# Design review: a nanobody against a CPCC domain protein

The target was a cysteine-rich CPCC domain-containing protein from Pseudomonadota.

Target sequence: MNLCQCPCCDYFTLAVGEDYEICAVCFWENDYFGIEEPDLESGANHGLTIRQARANFATFGACHPSMVKNVIRPEQREKYAYKTRTL

Starting nanobody, numbered sequentially along the chain: QVQLQESGGGLVQAGGSLRLSCTTSGFLSLASPISWFRQAPGEEREFVGAIRLIDDSTDYADSVKGRFTISRDNAKNTFYLQMNSLKTEDTAVYYCAKIRGGYGSYPEDRVSYWGQGTQVTVSS

The predicted pose of the binder on its target:
């Protein structure tokens, strides 16, 4: 199965070719904005930028604190490939 | 691409039970619940219940709580809707759906894939 890297949390959670799939780790909705455009506001994510979402993930464990209930537990993240990136 | 196929609908007397199946194919993200909706003639499609793939927790519409149960069998790629204590008001086409939703929120416009539907008819 081919999974793409989430721009918010850097885990490989997003199905190739699935429009607007939601990352199981951080709940970012994939609207195709990448880390190369970290300050563009995402309509699918209610105006969040990737820079804001990445900071939220580091602090709360989700792209936004209101999404914490919707994500897998931290111990479940090891099921996904992960490679940290910087903005 | 995800495909969903419902089965198990039919005619049943009020007070009876019926189990619907939803067989799935394709990738199912843990973030996307599998849900059941229903539509009675002349009415809008309404949410029935959902199961979250991260932990198998479930939510139900108030009209079916205590009577309907959603479960799954991962080995068969199948989700079930067990319907007990059926009422004539439960008569509808039942749809299995993959929805882009979170805890407590399952609006129809967030459905990414629908099944074809299966008819349930509850006679008095």
């Amino acid at each position: 199965m081919n999974l793409c890297q989430c721009p918010c949390c850097d885990y490989f959670t997003l199905a190739v070719g699935e429009d607007y799939e939601i990352c199981a780790v951080c709940f970012w909705e994939n609207d195709y904005f990448g880390i190369e455009e970290p300050d563009l506001e995402s309509g699918a994510n209610h105006g969040l930028t990737i820079r804001q979402a990445r900071a939220n993930f580091a602090t709360f464990g989700a792209c936004h604190p209101s999404m914490v209930k919707n994500v897998i537990r931290p111990e479940q993240r090891e099921k996904y490939a992960y490679k940290t990136r910087t903005l | 691409q995800v495909q969903l196929q419902e089965s198990g609908g039919g005619l049943v007397q009020a007070g009876g039970s019926l189990r619907l199946s939803c067989t799935t194919s394709g990738f199912l993200s843990l973030a996307s619940p599998i849900s059941w909706f229903r539509q009675a003639p002349g009415e809008e499609r309404e949410f029935v219940g959902a199961i979250r793939l991260i932990d198998d927790s479930t939510d139900y519409a108030d009209s079916v709580k205590g009577r309907f149960t959603i479960s799954r069998d991962n080995a068969k790629n199948t989700f079930y809707l067990q319907m007990n204590s059926l009422k004539t008001e439960d008569t509808a086409v039942y749809y299995c759906a993959k929805i882009r939703g979170g805890y407590g929120s399952y609006p129809e416009d967030r459905v990414s894939y629908w099944g074809q539907g299966t008819q349930v008819t509850v006679s008095s």

Nothing was measured in the laboratory; all structures and effects on binding are a model's predictions.

## The CDR loops and their target contacts

The first variant combined D56G in CDR2 with P107S in CDR3, and the modelled interface deteriorated sharply relative to the starting design. Neither original residue had a stable contact with the target, yet the variant could not be placed reliably. The contacts did not explain this, although adding a glycine and removing a proline may have loosened the loops.

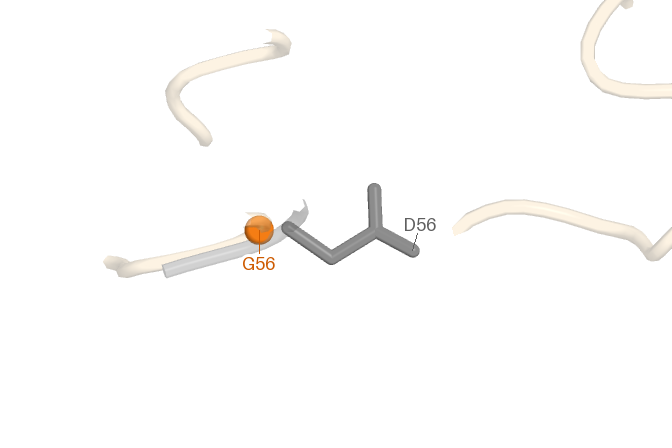
D56G, with no target residue near enough to draw; close-ups show the old side chain in gray, the new one in orange and target residues in blue. In every panel, a dashed line is a polar contact in that particular model; a bond that most other predictions lack is treated as absent in the text.

F27T with G102W gave much lower predicted affinity. The binder's F27, in CDR1, had rested against target M1, L3 and A15, while G102 in CDR3 had grazed target F27 and N70. No dependable binding mode emerged. Threonine may have been too small and polar for the nonpolar patch, or tryptophan too bulky for the glycine's place.

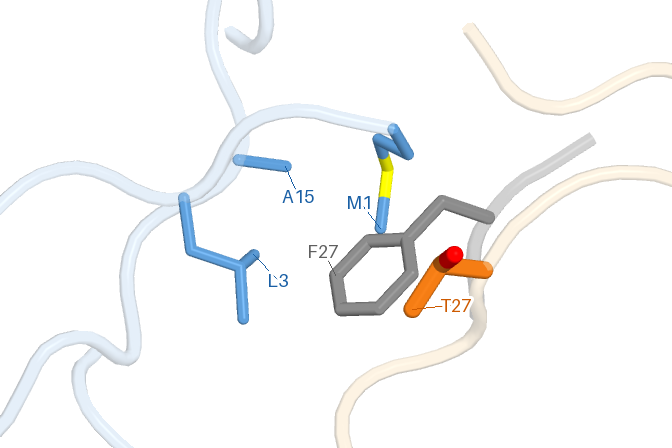
The binder's F27T edit beside target M1, L3 and A15.

Pairing S57T with Y103D was predicted to be severely damaging. Binder S57 had no lasting target contact, and Y103 had hydrogen-bonded through its backbone to target N70. Such a bond does not require tyrosine, so the added negative charge or a change in loop shape was a likelier cause, but the complex was too uncertain to tell.

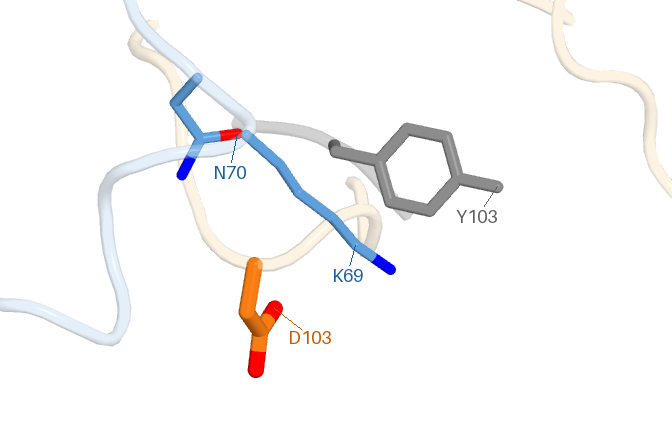
Y103D laid onto the earlier design's pose, with target K69 and N70.

I54L and R100H together were expected to reduce affinity greatly, and left no credible pose. Binder I54 had only brushed target N70, V71, I72 and Q76, whereas R100 had lain against target Y20 and formed a salt bridge with E29. Histidine is shorter than arginine and mostly uncharged at neutral pH, so it probably could not keep that bridge.

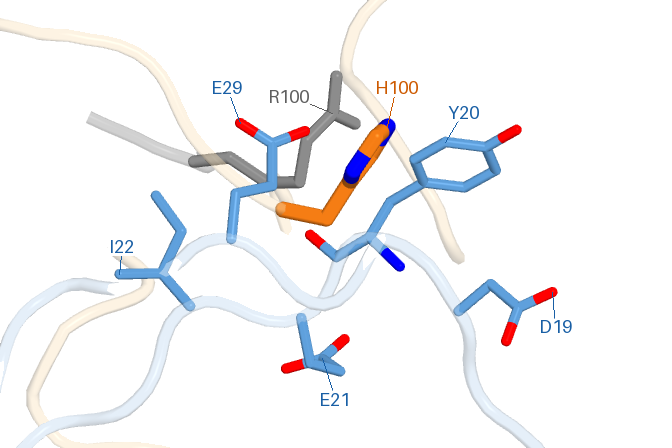
R100H among target D19, Y20, E21, I22 and E29.

## CDR1 beside target E21 and I22

With F27V, S29N, I54L and Y103S, the modelled interface deteriorated drastically, and the nanobody's position became uncertain. Binder S29 had skimmed target E21 and I22, I54 had also been peripheral, and Y103 had bonded to target N70. Valine kept binder position 27 hydrophobic but offered less surface to target M1, L3 and A15, a plausible cost that could not be separated from the other edits.

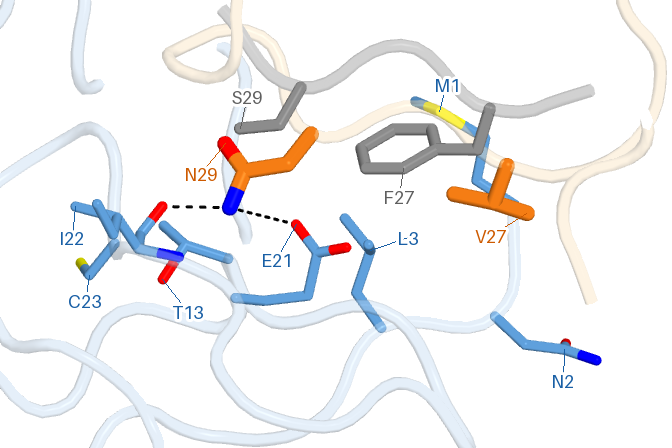
The binder's F27V and S29N edits near target M1, L3, T13, E21 and I22.

S29N with G102S lowered predicted affinity, though less steeply. Binder N29 now pressed against target E21 and hydrogen-bonded both to it and to the backbone of I22. S102, like the glycine, only grazed target F27 and N70. Elsewhere, binder K98 gained a salt bridge with target E18, while binder F27 lost its packing against target A15. The new polar contacts may not have repaid the lost packing and the cost of shedding water.

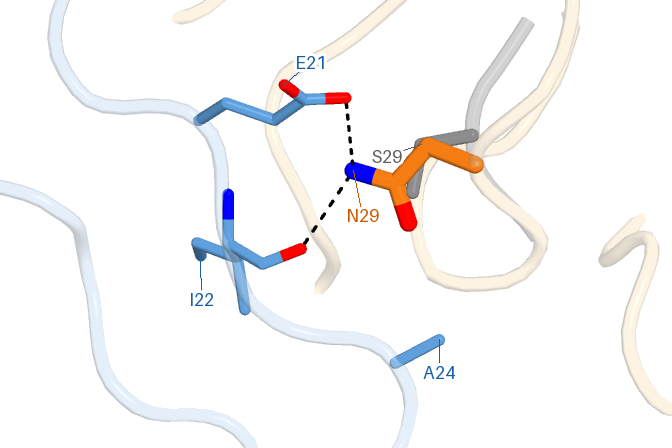
S29N next to target E21, I22 and A24.

## CDR3 and target N70

The variant carrying K98T and Y103T was predicted to be highly damaging and had no trustworthy placement. Binder K98 had formed a salt bridge with target E21, which a short, neutral threonine cannot make. That was a reasonable explanation, although the simultaneous change at position 103, next to target N70, left it unproven.

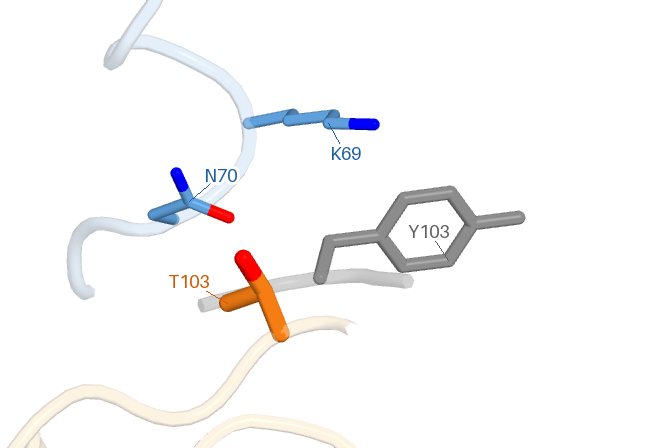
Y103T beside target K69 and N70.

Combining S32A with Y103T also gave far lower predicted affinity, with no well-defined complex. Binder S32 had made only glancing contact with target E21, and Y103 had supplied the backbone bond to target N70. The serine hydroxyl may have helped shape CDR1, but the contacts alone did not account for so large a loss.

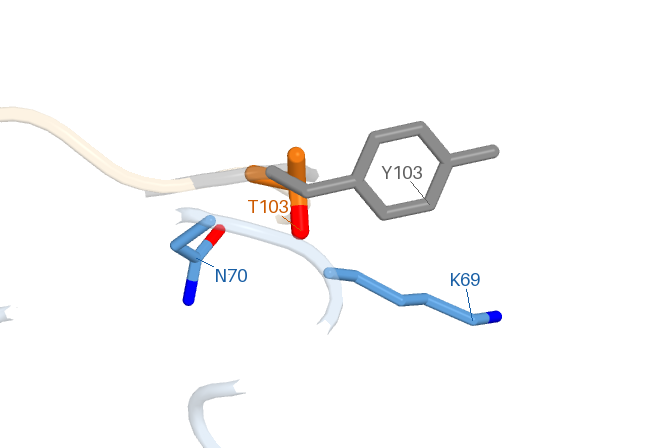
Y103T superimposed on the earlier design's pose, near target K69 and N70.

Y103D with D109E was expected to reduce affinity substantially, and its contacts could not be assigned. Binder D109 had not engaged the target consistently, and glutamate preserved its charge. Suspicion therefore fell on aspartate at 103, which may have been a poor match for a site bearing several acidic side chains.

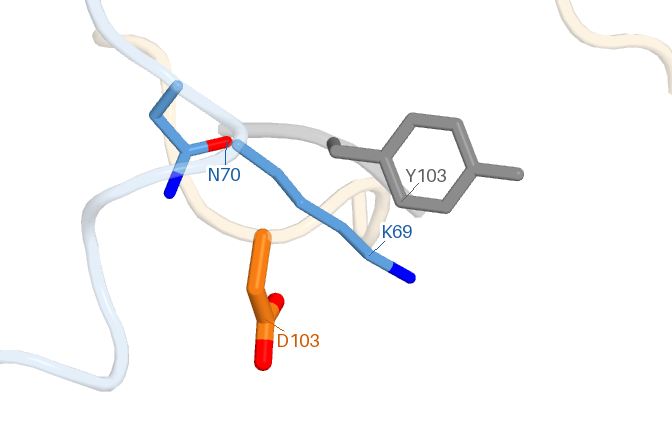
Y103D overlaid on the earlier design's pose, alongside target K69 and N70.

## The acidic residues E18, E21 and E29

The modelled interface deteriorated badly with G101F and Y113I, leaving no reliable pose. Binder G101 had lightly touched target F27, and Y113 had hydrogen-bonded to target E18. Isoleucine has no hydroxyl to offer that carboxylate, and a phenyl ring at 101 may have crowded the loop.

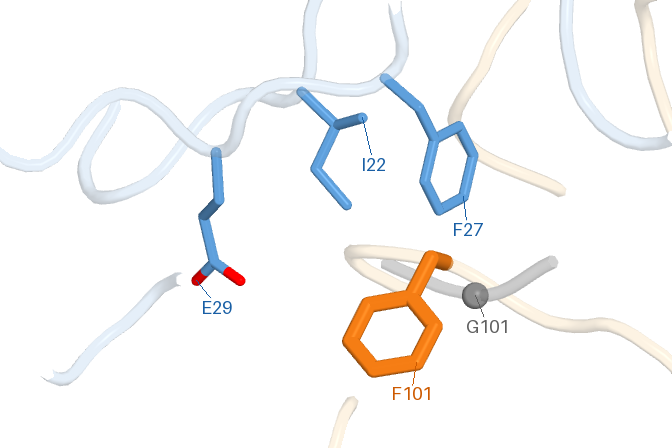
G101F with target I22, F27 and E29.

S29L plus R110K was predicted to be very damaging, and the binding mode was unresolved. Leucine put a larger, nonpolar group where binder S29 had skimmed target E21 and I22. Binder R110 had formed a salt bridge with target E29; lysine kept the charge but may have lacked the reach and hydrogen-bonding geometry of arginine.

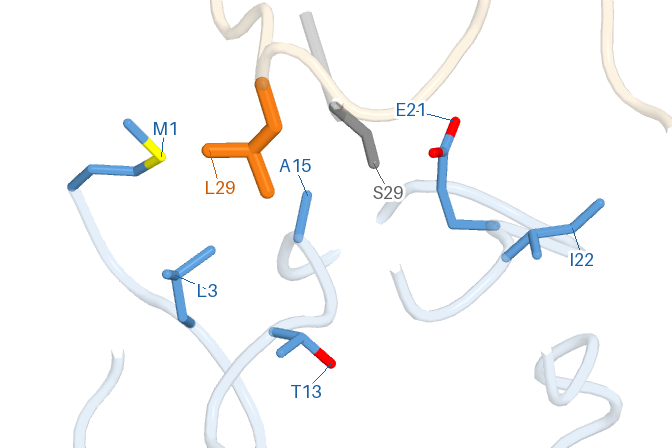
S29L laid onto the earlier design's pose, with target M1, L3, T13, A15, E21 and I22.

Predicted affinity fell steeply with S32Y, G102E, Y103N and R110K, and no convincing complex formed. Small binder residues that had just reached the target, S32 at E21 and G102 at F27 and N70, became much larger. The binder's partners for target N70 and E29 changed too, so crowding, added negative charge and a weakened salt bridge were all possible causes.

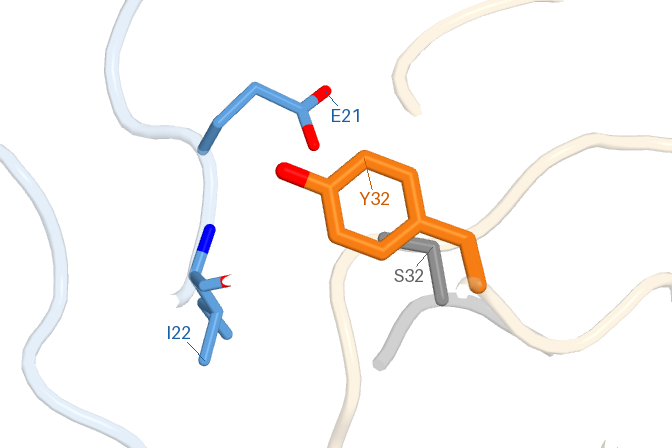
S32Y placed on the earlier design's pose, beside target E21 and I22.

## The nonpolar surface around target I22, A24 and F27

S29N, A31R, Y103S and R110M were together expected to reduce affinity severely. Binder A31 had nestled against target I22, A24 and F27, a nonpolar spot that seemed ill suited to a long, charged arginine. Methionine at 110 also removed a charge that had paired with target E29. The variant could not be positioned with confidence, and the starting design remained the current lead.

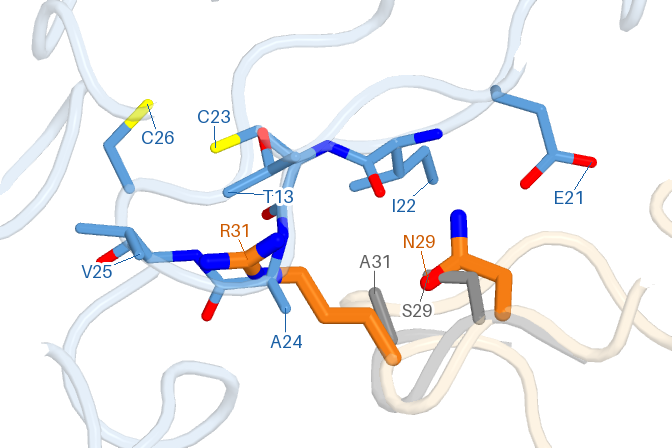
S29N and A31R on the earlier design's pose, near target E21, I22, C23 and A24.

With P33A and Y103T, the modelled interface improved, and this variant became the current lead. Binder T103 packed against target F27, in place of the tyrosine's backbone bond to target N70; threonine's methyl group can sit well against an aromatic ring. Position 33 had no stable target contact before or after. Because Y103T had fared poorly alongside K98T or S32A, either those partners caused the earlier losses or P33A helped indirectly, perhaps by relaxing CDR1. Both edits were carried forward.

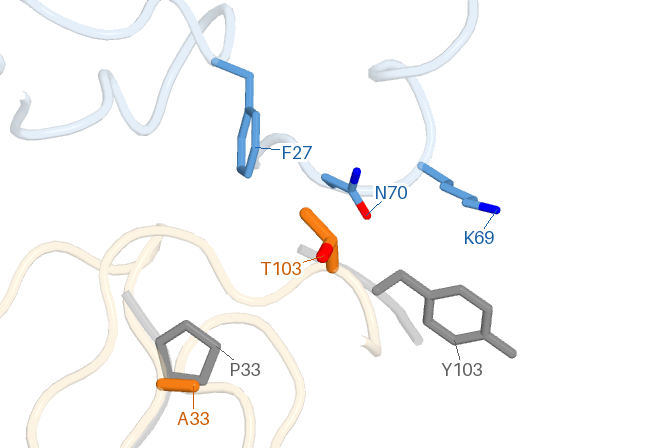
Y103T and P33A, with target F27, K69 and N70.

Adding A31F and G101L to the current lead gave much lower predicted affinity and no dependable pose. Binder A31 had fitted against target I22, A24 and F27, and G101 had brushed target I22 and F27. Both replacements were hydrophobic, like that surface, which suggested a problem of size or lost glycine flexibility.

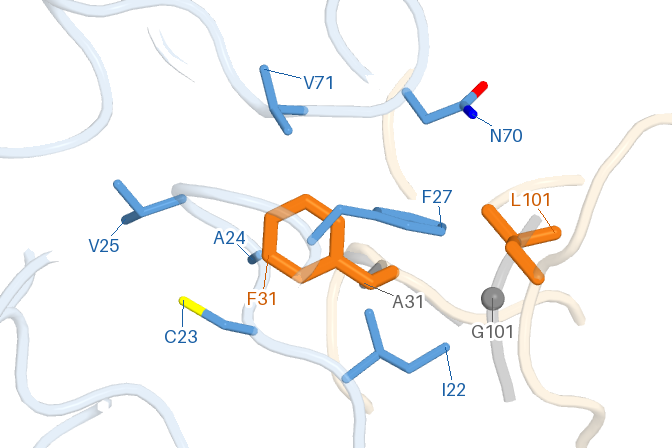
A31F and G101L laid onto the earlier design's pose, near target I22, A24, F27, N70 and V71.

The combination of L30P, I99Q, P107S and D109E was predicted to be advantageous, and all were kept in the current lead. Binder L30 had packed against target I72, whereas P30 reached both A24 and I72. Proline's compact ring may have fitted this nonpolar surface while stiffening CDR1. Positions 99, 107 and 109 had no persistent target contact in either form, but indirect effects were possible, so L30P could not take sole credit. The result also showed that P107S and D109E, both seen in earlier losses, could be accommodated in this setting.

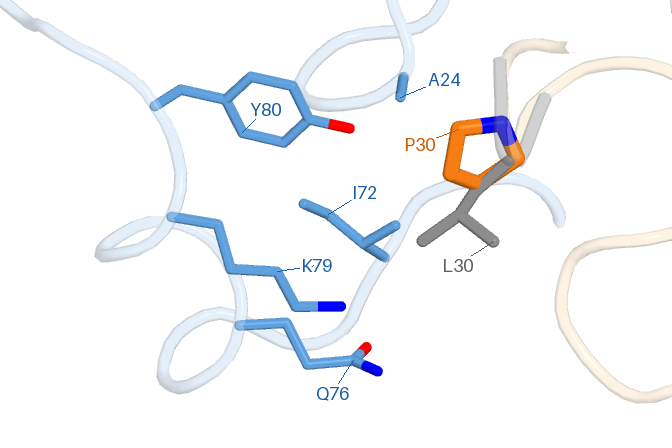
L30P with target A24, I72, Q76, K79 and Y80.

## Polar contacts at target E29, E21 and N70

G101R with G102S was expected to reduce affinity markedly. Where binder G101 had only skirted target I22 and F27, R101 packed against them and formed a salt bridge with target E29. S102 kept a faint contact with target F27 but not N70, which binder T103 now leaned against. However, binder R110 lost its own bridge to E29. The new arginine seemed to have displaced an existing partner, and replacing both glycines may have strained the loop.

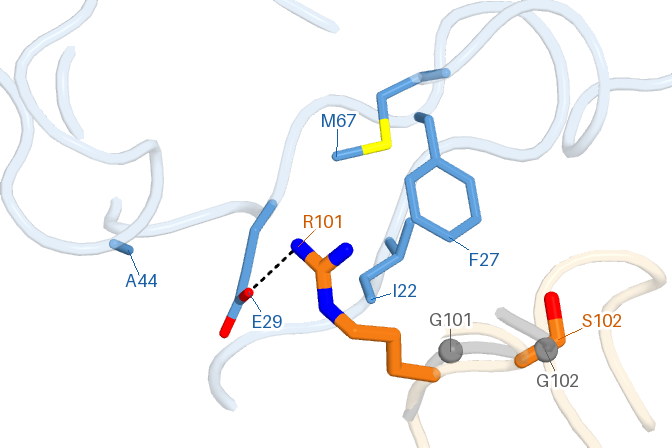
G101R and G102S among target I22, F27, E29, A44 and M67.

After R52D and K98R, the modelled interface deteriorated greatly. In the current lead, binder R52 had hydrogen-bonded to target N70 and the backbone of K69; aspartate, shorter and lacking arginine's donor groups, held no stable contact. R98 preserved the salt bridge with target E21, making R52D the likelier cause. The nanobody also shifted: its F27 gained packing against target Y80, and its I54 against target F27 and N70. Meanwhile, binder A31 came away from target A24 and F27, and Q1 lost its backbone bond to target E18.

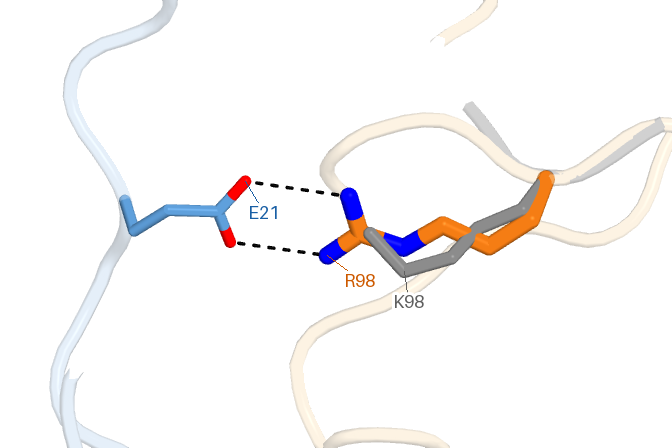
K98R beside target E21, with the old binder laid onto the new pose.

## The interface as a whole

The best design carried L30P, P33A, I99Q, Y103T, P107S and D109E. Its modelled interface was much improved over the start, although predicted with only moderate confidence.

Final nanobody: QVQLQESGGGLVQAGGSLRLSCTTSGFLSPASAISWFRQAPGEEREFVGAIRLIDDSTDYADSVKGRFTISRDNAKNTFYLQMNSLKTEDTAVYYCAKQRGGTGSYSEERVSYWGQGTQVTVSS

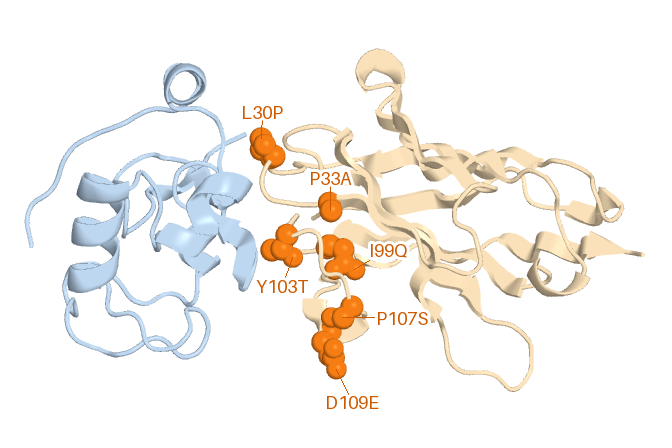
The whole final complex, with the target in pale blue, the binder in pale orange and side chains that differ from the start as orange spheres.

Since edits were always combined, preferences at single positions remain inferences. On the nonpolar surfaces, the predictions favored an aromatic binder F27 against target M1, L3 and A15, a compact P30 against A24 and I72, and a small A31 against target I22, A24 and F27. Binder I54 covered target V71 and I72, while T103, accompanied by A33, met target F27.

On the polar surfaces, they favored positive charges and hydrogen-bond donors: binder K98 for target E21, R100 and R110 for target E29, Y113 for target E18, and R52 for target N70 and the K69 backbone. Binder R100 also lay against target Y20, and the backbone of Q1 bonded to target E18.

The predictions argued against enlarging binder A31, G101 or G102, shrinking binder F27, placing acidic residues at 52, 102 or 103, and replacing the basic residues that paired with the target's glutamates. They favored close packing by compact side chains that left those salt bridges intact.